Student: The target is a phosphotransferase from Desulfovibrionaceae: MSKDNMKKSRFVIDESLRGLIPYFVVHQFDELEIMEKSLKDGNLEEVSRLGHSLKGAAANFCLDPLSKLGVAIQDVSKLGMTDALGSLVAKYRDYLEELKKMQD

The starting design is a 66-residue minibinder: SLGYTLPELIEMLRPLFRRRSRQIIEEAIAKLGENPEETIRDAIDRLRDLAQLVRDILPVIIREHQ

Predicted complex (target, then binder):
């Protein structure tokens, strides 16, 4: 009750971009899968590059929480903090699932 | 889905590009100060990122729309 009644997405969708959101989400899931593999392989340089790409792409879609997550992923990757990176990548998936649910 | 045709989806890239590029330039102008060359370089990089995003999403639109 209170959860559903109070539930607001962390994302505010720009009306002029709403029709593009499903395609943005598909694209980002593709990027997330590459990031997950890169993390498993220990390729933190690739994770950092993907974090930077996420920052820019999400900013261009006015999805500030997702853009901030991209910044965090990039920063943590550059510091070599592999343990913290796992939780951030899990948040990336959670955020995309949230955006996916906001489509019809 | 939202029931958009492919031309309608492609046309949405126009306001994405137009609005965001204006915003990037406006933010750069507002930040011009002690280091204008760096500010302009950053704006150019952001515009390049925007173009890349459009380039990356277009194939997805075509693939998923069908």
């Amino acid at each position: 009750m209170s959860k559903d009644n109070m539930k607001k997405s962390r994302f505010v969708i720009d009306e002029s971009l709403r029709g593009l959101i499903p395609y943005f989400v598909v694209h980002q899931f593709d990027e997330l899968e590459i990031m997950e593999k890169s993390l498993k392989d220990g390729n933190l340089e690739e994770v950092s590059r993907l974090g930077h790409s996420l920052k820019g792409a999400a900013a261009n879609f006015c999805l500030d929480p997702l853009s901030k997550l991209g910044v965090a992923i990039q920063d943590v990757s550059k510091l070599g903090m592999t343990d913290a990176l796992g939780s951030l990548v899990a948040k990336y998936r959670d955020y995309l699932e949230e955006l996916k649910k906001m489509q019809d | 889905s939202l029931g958009y045709t492919l031309p309608e989806l492609i046309e949405m890239l126009r306001p994405l590009f137009r609005r965001r590029s204006r915003q990037i330039i406006e933010e750069a102008i507002a930040k011009l100060g002690e280091n204008p060359e760096e500010t302009i370089r950053d704006a150019i990089d952001r515009l390049r990122d925007l173009a890349q995003l459009v380039r990356d999403i277009l194939p997805v639109i075509i693939r998923e729309h069908q």

How does it sit?

Tutor: Two binder helices lie against a helical face of the target. On the first, L9, M12, L13 and L16 cover target L17, G19, L20, Y23 and F61. On the second, L53, I57, V60 and I61 meet a patch that includes target Y23, F24, H27 and F61. Binder R19, R20 and R63 add polar links. All structures and outcomes here are computed predictions, not measurements.

Student: Call the best design so far the template. Binder S1, in the opening loop, has no steady target contact. If I introduce S1T, does predicted binding go down?

Tutor: No, it holds steady. Threonine finds no lasting partner either, so its extra methyl probably has little to act on. The template stays.

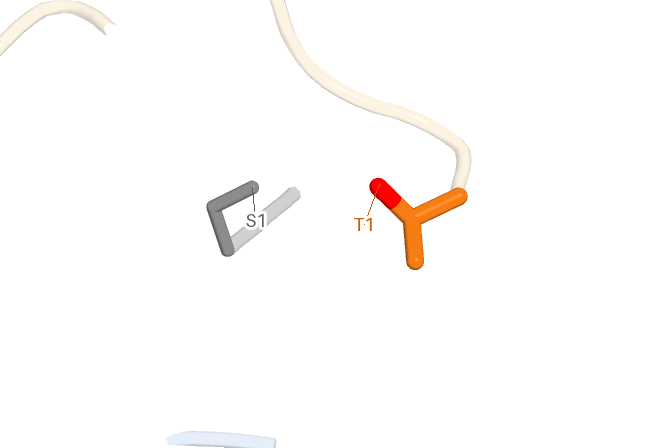
S1T, with the old binder laid onto the new pose, the old side chain gray and the new orange, and no target residue (blue elsewhere) near enough to draw. The close-ups each come from a single predicted structure, whose polar contacts are dashed; only those that persist from model to model count as bonds in the text.

Student: Binder L16, in the first helix, rests against target L17 and F61. Is L16F a predicted improvement in binding?

Tutor: Yes, an improvement, and it becomes the template. F16 keeps both partners and adds target N60, which binder L53 lets go. The broad ring plausibly fills this largely nonpolar spot more fully.

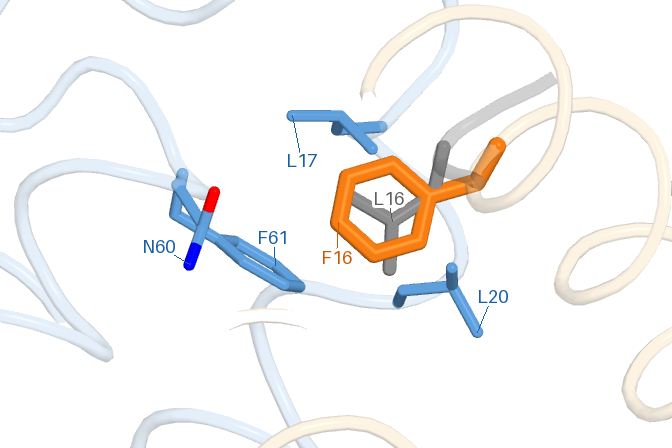
L16F beside target L17, L20, N60 and F61.

Student: In the same helix, binder L9 leans on target Y23. Is L9S predicted to bind less well than the template?

Tutor: No, better, so S9 is carried forward. Serine still touches target Y23 and now hydrogen bonds to it. Binder L2 and H65 also reach that tyrosine, and F16 reaches target L20. A small polar side chain may satisfy the tyrosine's hydroxyl while letting neighbors close in.

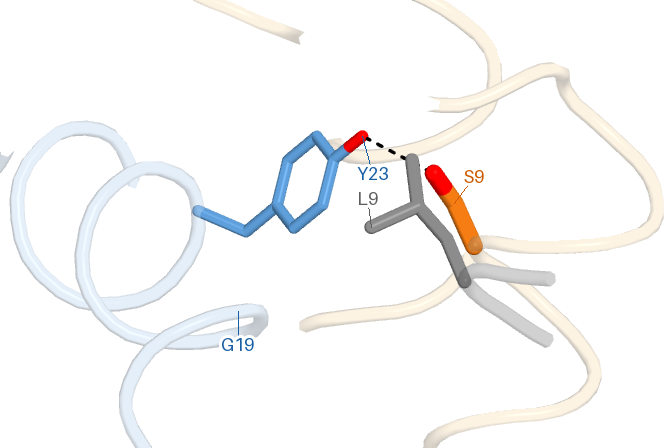
L9S beside target G19 and Y23.

Student: So binder L2, in the loop, now touches target Y23. Does L2M make the modelled binder stickier?

Tutor: No, about equally sticky, and L2 stays. Methionine touches target P22 as well as Y23, but extra contact from a presumably mobile loop may be worth little.

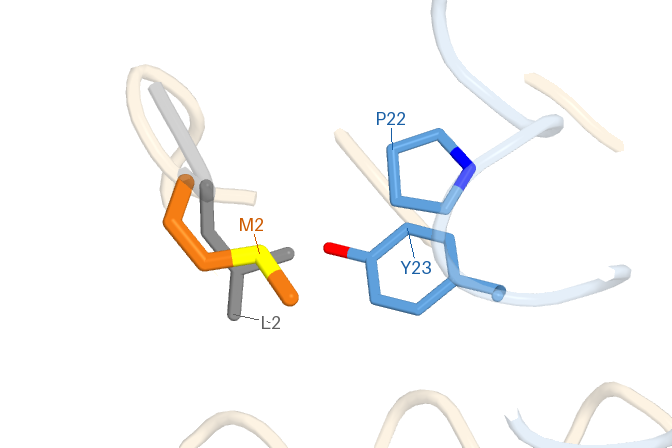
L2M beside target P22 and Y23.

Student: Binder R63, late in the second helix, forms a salt bridge with target D30. If we make R63P, do we lose predicted affinity?

Tutor: Yes, it falls sharply. Proline has no steady target contact. Binder S9 also loses target Y23 and I57 loses target F24, although Y4 and I57 pick up other contacts. Proline both removes the charge and tends to disrupt helices, so either effect could be responsible.

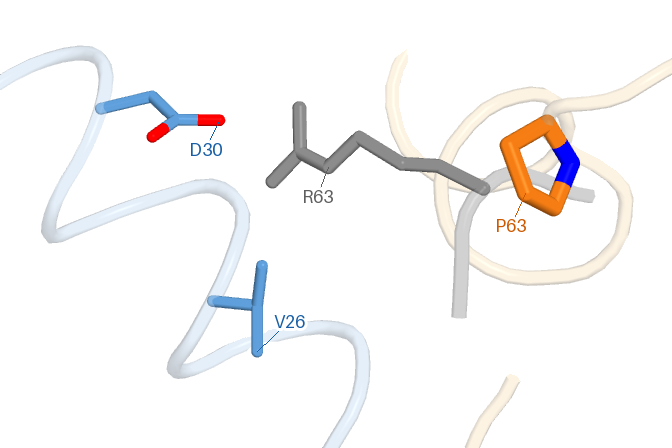
R63P beside target V26 and D30.

Student: Nearby, binder I61 sits against target Y23. What's I61F likely to do to binding?

Tutor: The prediction is that it greatly diminishes it. The new ring touches target L20 and Y23, but binder S9 loses its packing against Y23, and binder E64 leaves target V26. The added bulk probably disturbs the fit around the tyrosine.

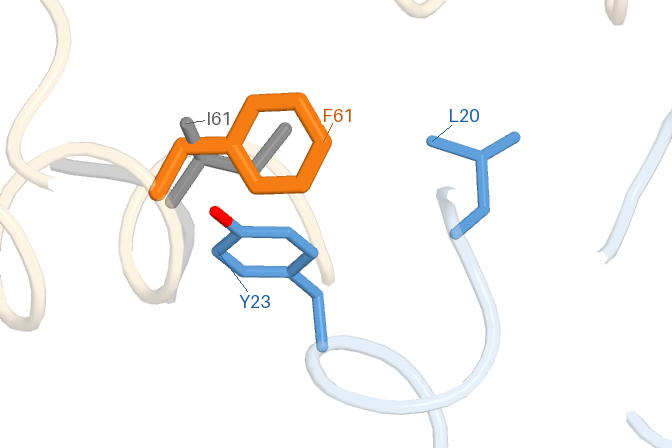
I61F beside target L20 and Y23.

Student: Binder R19, in the first helix, hydrogen bonds to target S16, and E64, in the second, lies against target Y23 and V26. If I introduce R19K and E64D, does computed binding go down?

Tutor: Yes, it drops. K19 forms a salt bridge with target D14, while D64 keeps only target Y23. Binder I57 loses target F24, and H65 loses target Y23. Aspartate's shorter reach may matter, but this pair alone cannot assign blame.

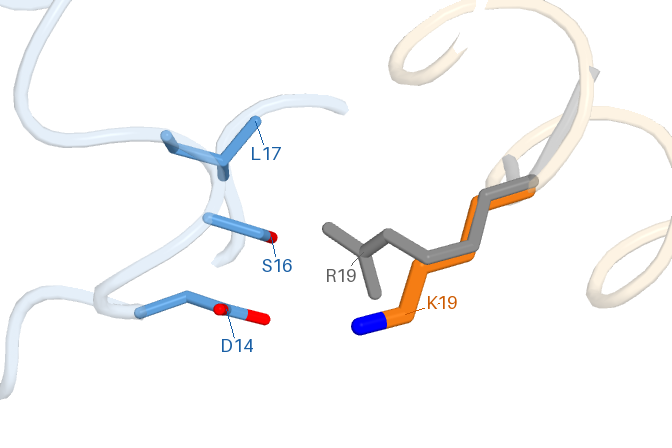
R19K beside target D14, S16 and L17.

Student: Binder R20, in the first helix, hydrogen bonds to target N60 and the backbone of A59. Binder L53, in the second, meets target F24, A57 and F61. Does R20S with L53M improve predicted binding?

Tutor: No, it is a large regression. S20 only grazes target N60, M53 misses target F24, and binder D49, I57 and E64 each lose packing. Serine seems too short to replace arginine's hydrogen bonds, though both changes may contribute.

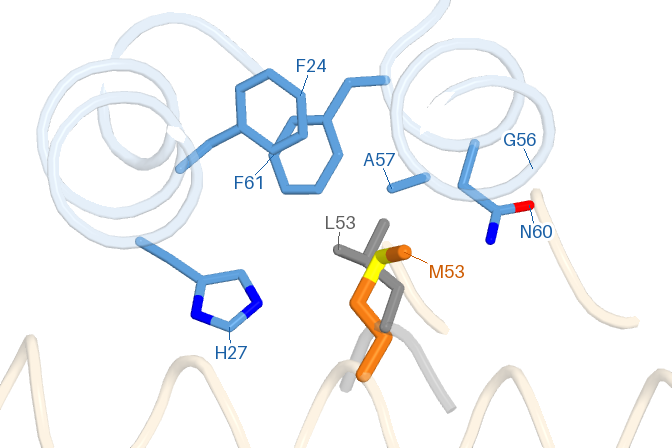
L53M beside target F24, A57, N60 and F61.

Student: Binder F16 touches target L17, L20, N60 and F61, and R19 bonds to target S16. Is the design with F16W and R19H expected to bind less well than the template?

Tutor: Yes, far less well. W16 keeps the nonpolar partners and hydrogen bonds to the backbone of target N60, while H19 has no steady partner. Binder D49 loses target G56, and L53 loses target F24. Tryptophan may nudge the second helix aside, but its effect isn't isolated.

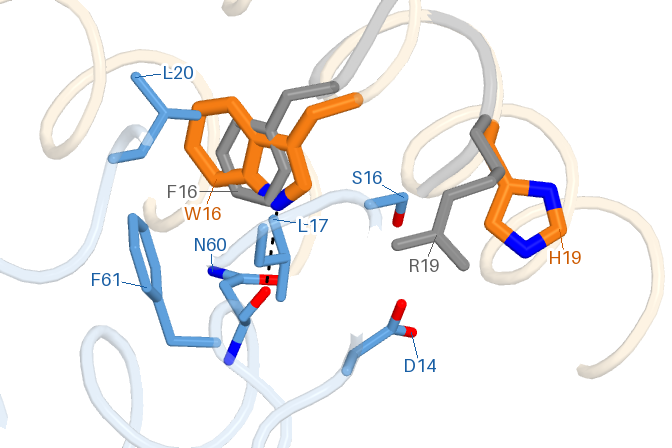
F16W and R19H beside target S16, L17, L20, N60 and F61.

Student: Back to binder L53, against target F24, A57 and F61. Does L53F make the binder stickier in the predictions?

Tutor: No, much less sticky. F53 keeps the same partners, while binder I57 trades target F61 for Y23. That shift suggests the ring crowds its neighbor, though its own contacts don't explain the loss.

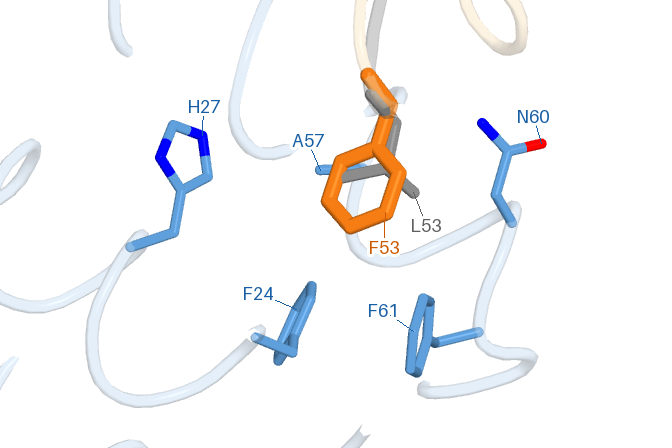
L53F beside target F24, A57 and F61.

Student: If we make R19S, replacing the binder arginine that bonds to target S16, do we lose modelled affinity?

Tutor: No, affinity is kept, and the template is unchanged. Serine makes no lasting target contact, so that hydrogen bond appears dispensable, perhaps because water can substitute for it.

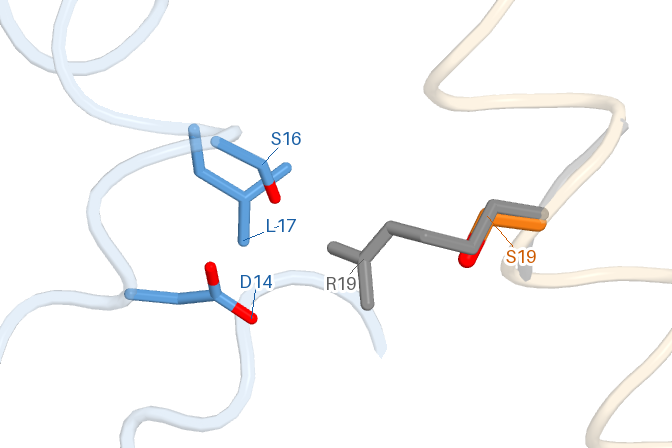
R19S beside target D14, S16 and L17.

Student: And what's R19K alone likely to do, starting from that same bond to target S16?

Tutor: Likely nothing; predicted binding is about the same, so R19 stays. Lysine keeps the bond and adds a salt bridge with target D14, to no evident benefit. This points to E64D, alone or in combination, as the trouble in the earlier pair.

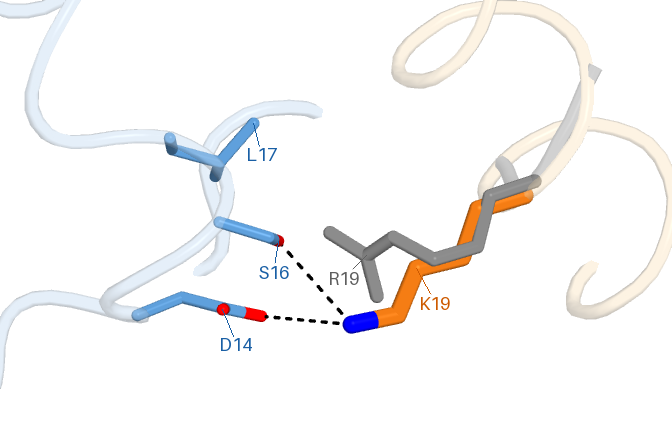
R19K alone beside target D14, S16 and L17.

Student: In the binder's second helix, Q52 has no steady contact, and I57 touches target F24 and F61. If I introduce Q52D and I57L, does predicted binding go down?

Tutor: No, it goes up, and both enter the template. L57 keeps target F61 and exchanges F24 for Y23 and H27, while binder D52 has no steady partner. Leucine's different branching may suit this aromatic patch, but aspartate could act indirectly, so neither gets sole credit.

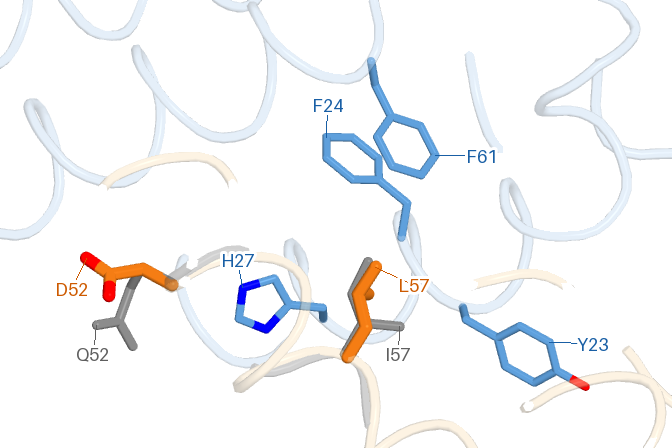
I57L and Q52D with target Y23, F24, H27 and F61.

Student: Binder L53 still meets target F24, A57 and F61. Is L53M alone predicted to bind less well than this template?

Tutor: Yes, less well. Methionine keeps those partners, but binder L57 loses target H27. Like phenylalanine, it alters a neighbor's packing, which suggests that leucine's compact shape matters beyond being hydrophobic.

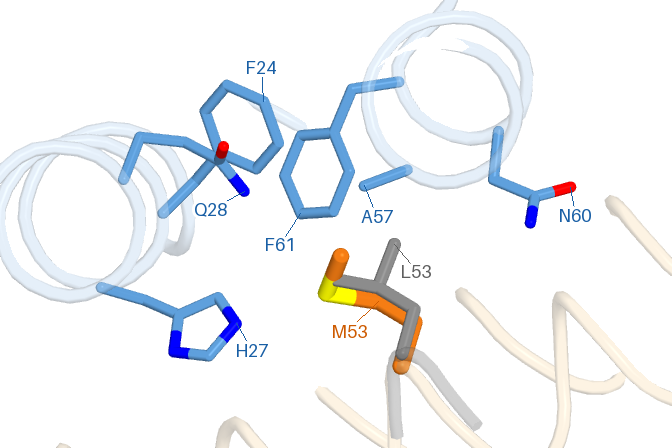
L53M beside target F24, H27, A57 and F61.

Student: Binder F16 covers target L17, L20, N60 and F61, and R20 bonds to target A59 and N60. Do F16R and R20V make the modelled binder stickier?

Tutor: No, far less sticky. R16 touches target L17 and bonds to the N60 backbone, but gives up L20 and F61. Binder V20 hardly reaches target N60. Binder D49 loses target G56, and L53 trades target F24 for N60. A charge in a nonpolar spot and the loss of R20's hydrogen bonds are both plausible causes.

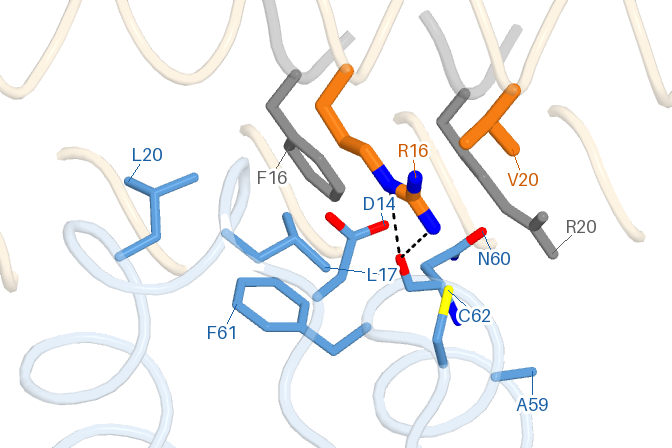
F16R and R20V beside target L17, L20, A59, N60 and F61.

Student: In this template, neither binder L2 in the loop nor R18 in the first helix steadily touches the target. If we make L2F and R18E, do we lose predicted affinity?

Tutor: No, it is kept, and the template stays. F2 reaches target P22 and Y23, as methionine does, and E18 has no steady partner. Both positions seem peripheral, although opposing effects could cancel.

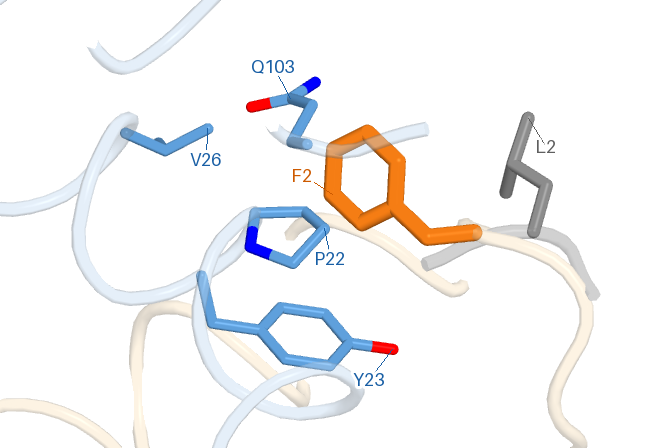
L2F beside target P22, Y23 and V26.

Student: Binder M12, in the first helix, lies over target G19 and L20, and E64 over target Y23 and V26. What are M12H and E64D likely to do to binding?

Tutor: Likely diminish it, according to the prediction. H12 keeps only target L20, D64 keeps only target Y23, and binder H65 leaves that tyrosine. Histidine may cover the glycine less well than flexible methionine. Both designs containing E64D lose its contact with target V26 and fare worse, but that change never appears alone.

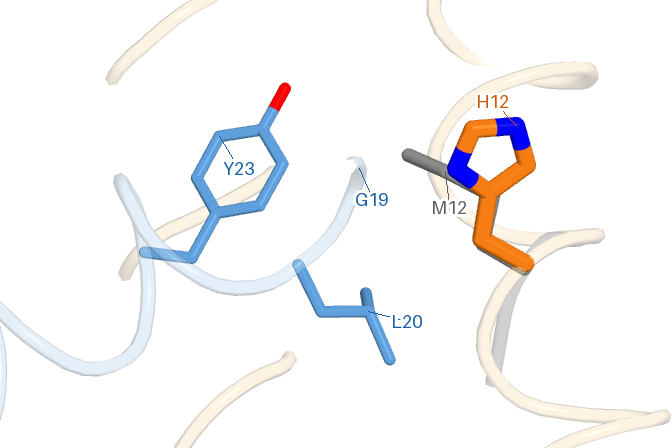
M12H beside target G19, L20 and Y23.

Student: Which design is best overall?

Tutor: The one carrying L9S, L16F, Q52D and I57L. It is predicted to bind far better than the start, with a confidently modelled interface: SLGYTLPESIEMLRPFFRRRSRQIIEEAIAKLGENPEETIRDAIDRLRDLADLVRDLLPVIIREHQ

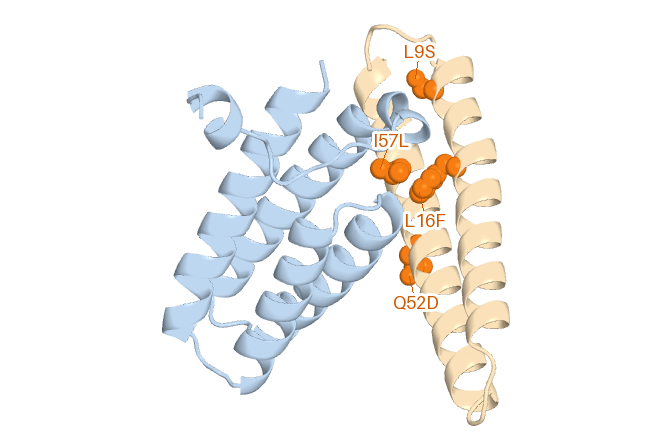
The final complex, with the target pale blue, the binder pale orange and side chains that differ from the start as orange spheres.

Student: So what does this target want from a binder?

Tutor: The predictions favor closely fitted nonpolar side chains over target L17, L20, F24 and F61: phenylalanine at binder position 16 and leucine at 53, supported by M12 and L13. Around target Y23, they favor a small hydrogen-bonding serine at binder position 9, isoleucine at 61, and leucine at 57, the last seen only together with D52.

They also favor keeping long polar side chains: binder R20 for target A59 and N60, R63 for target D30, and E64 for target Y23 and V26, though that evidence comes from paired changes or a proline. Binder positions 1, 2 and 19 look tolerant, and extra contacts there bring no predicted gain. Avoid phenylalanine at 53 or 61, methionine at 53 and proline at 63, and be wary of tryptophan or arginine at 16.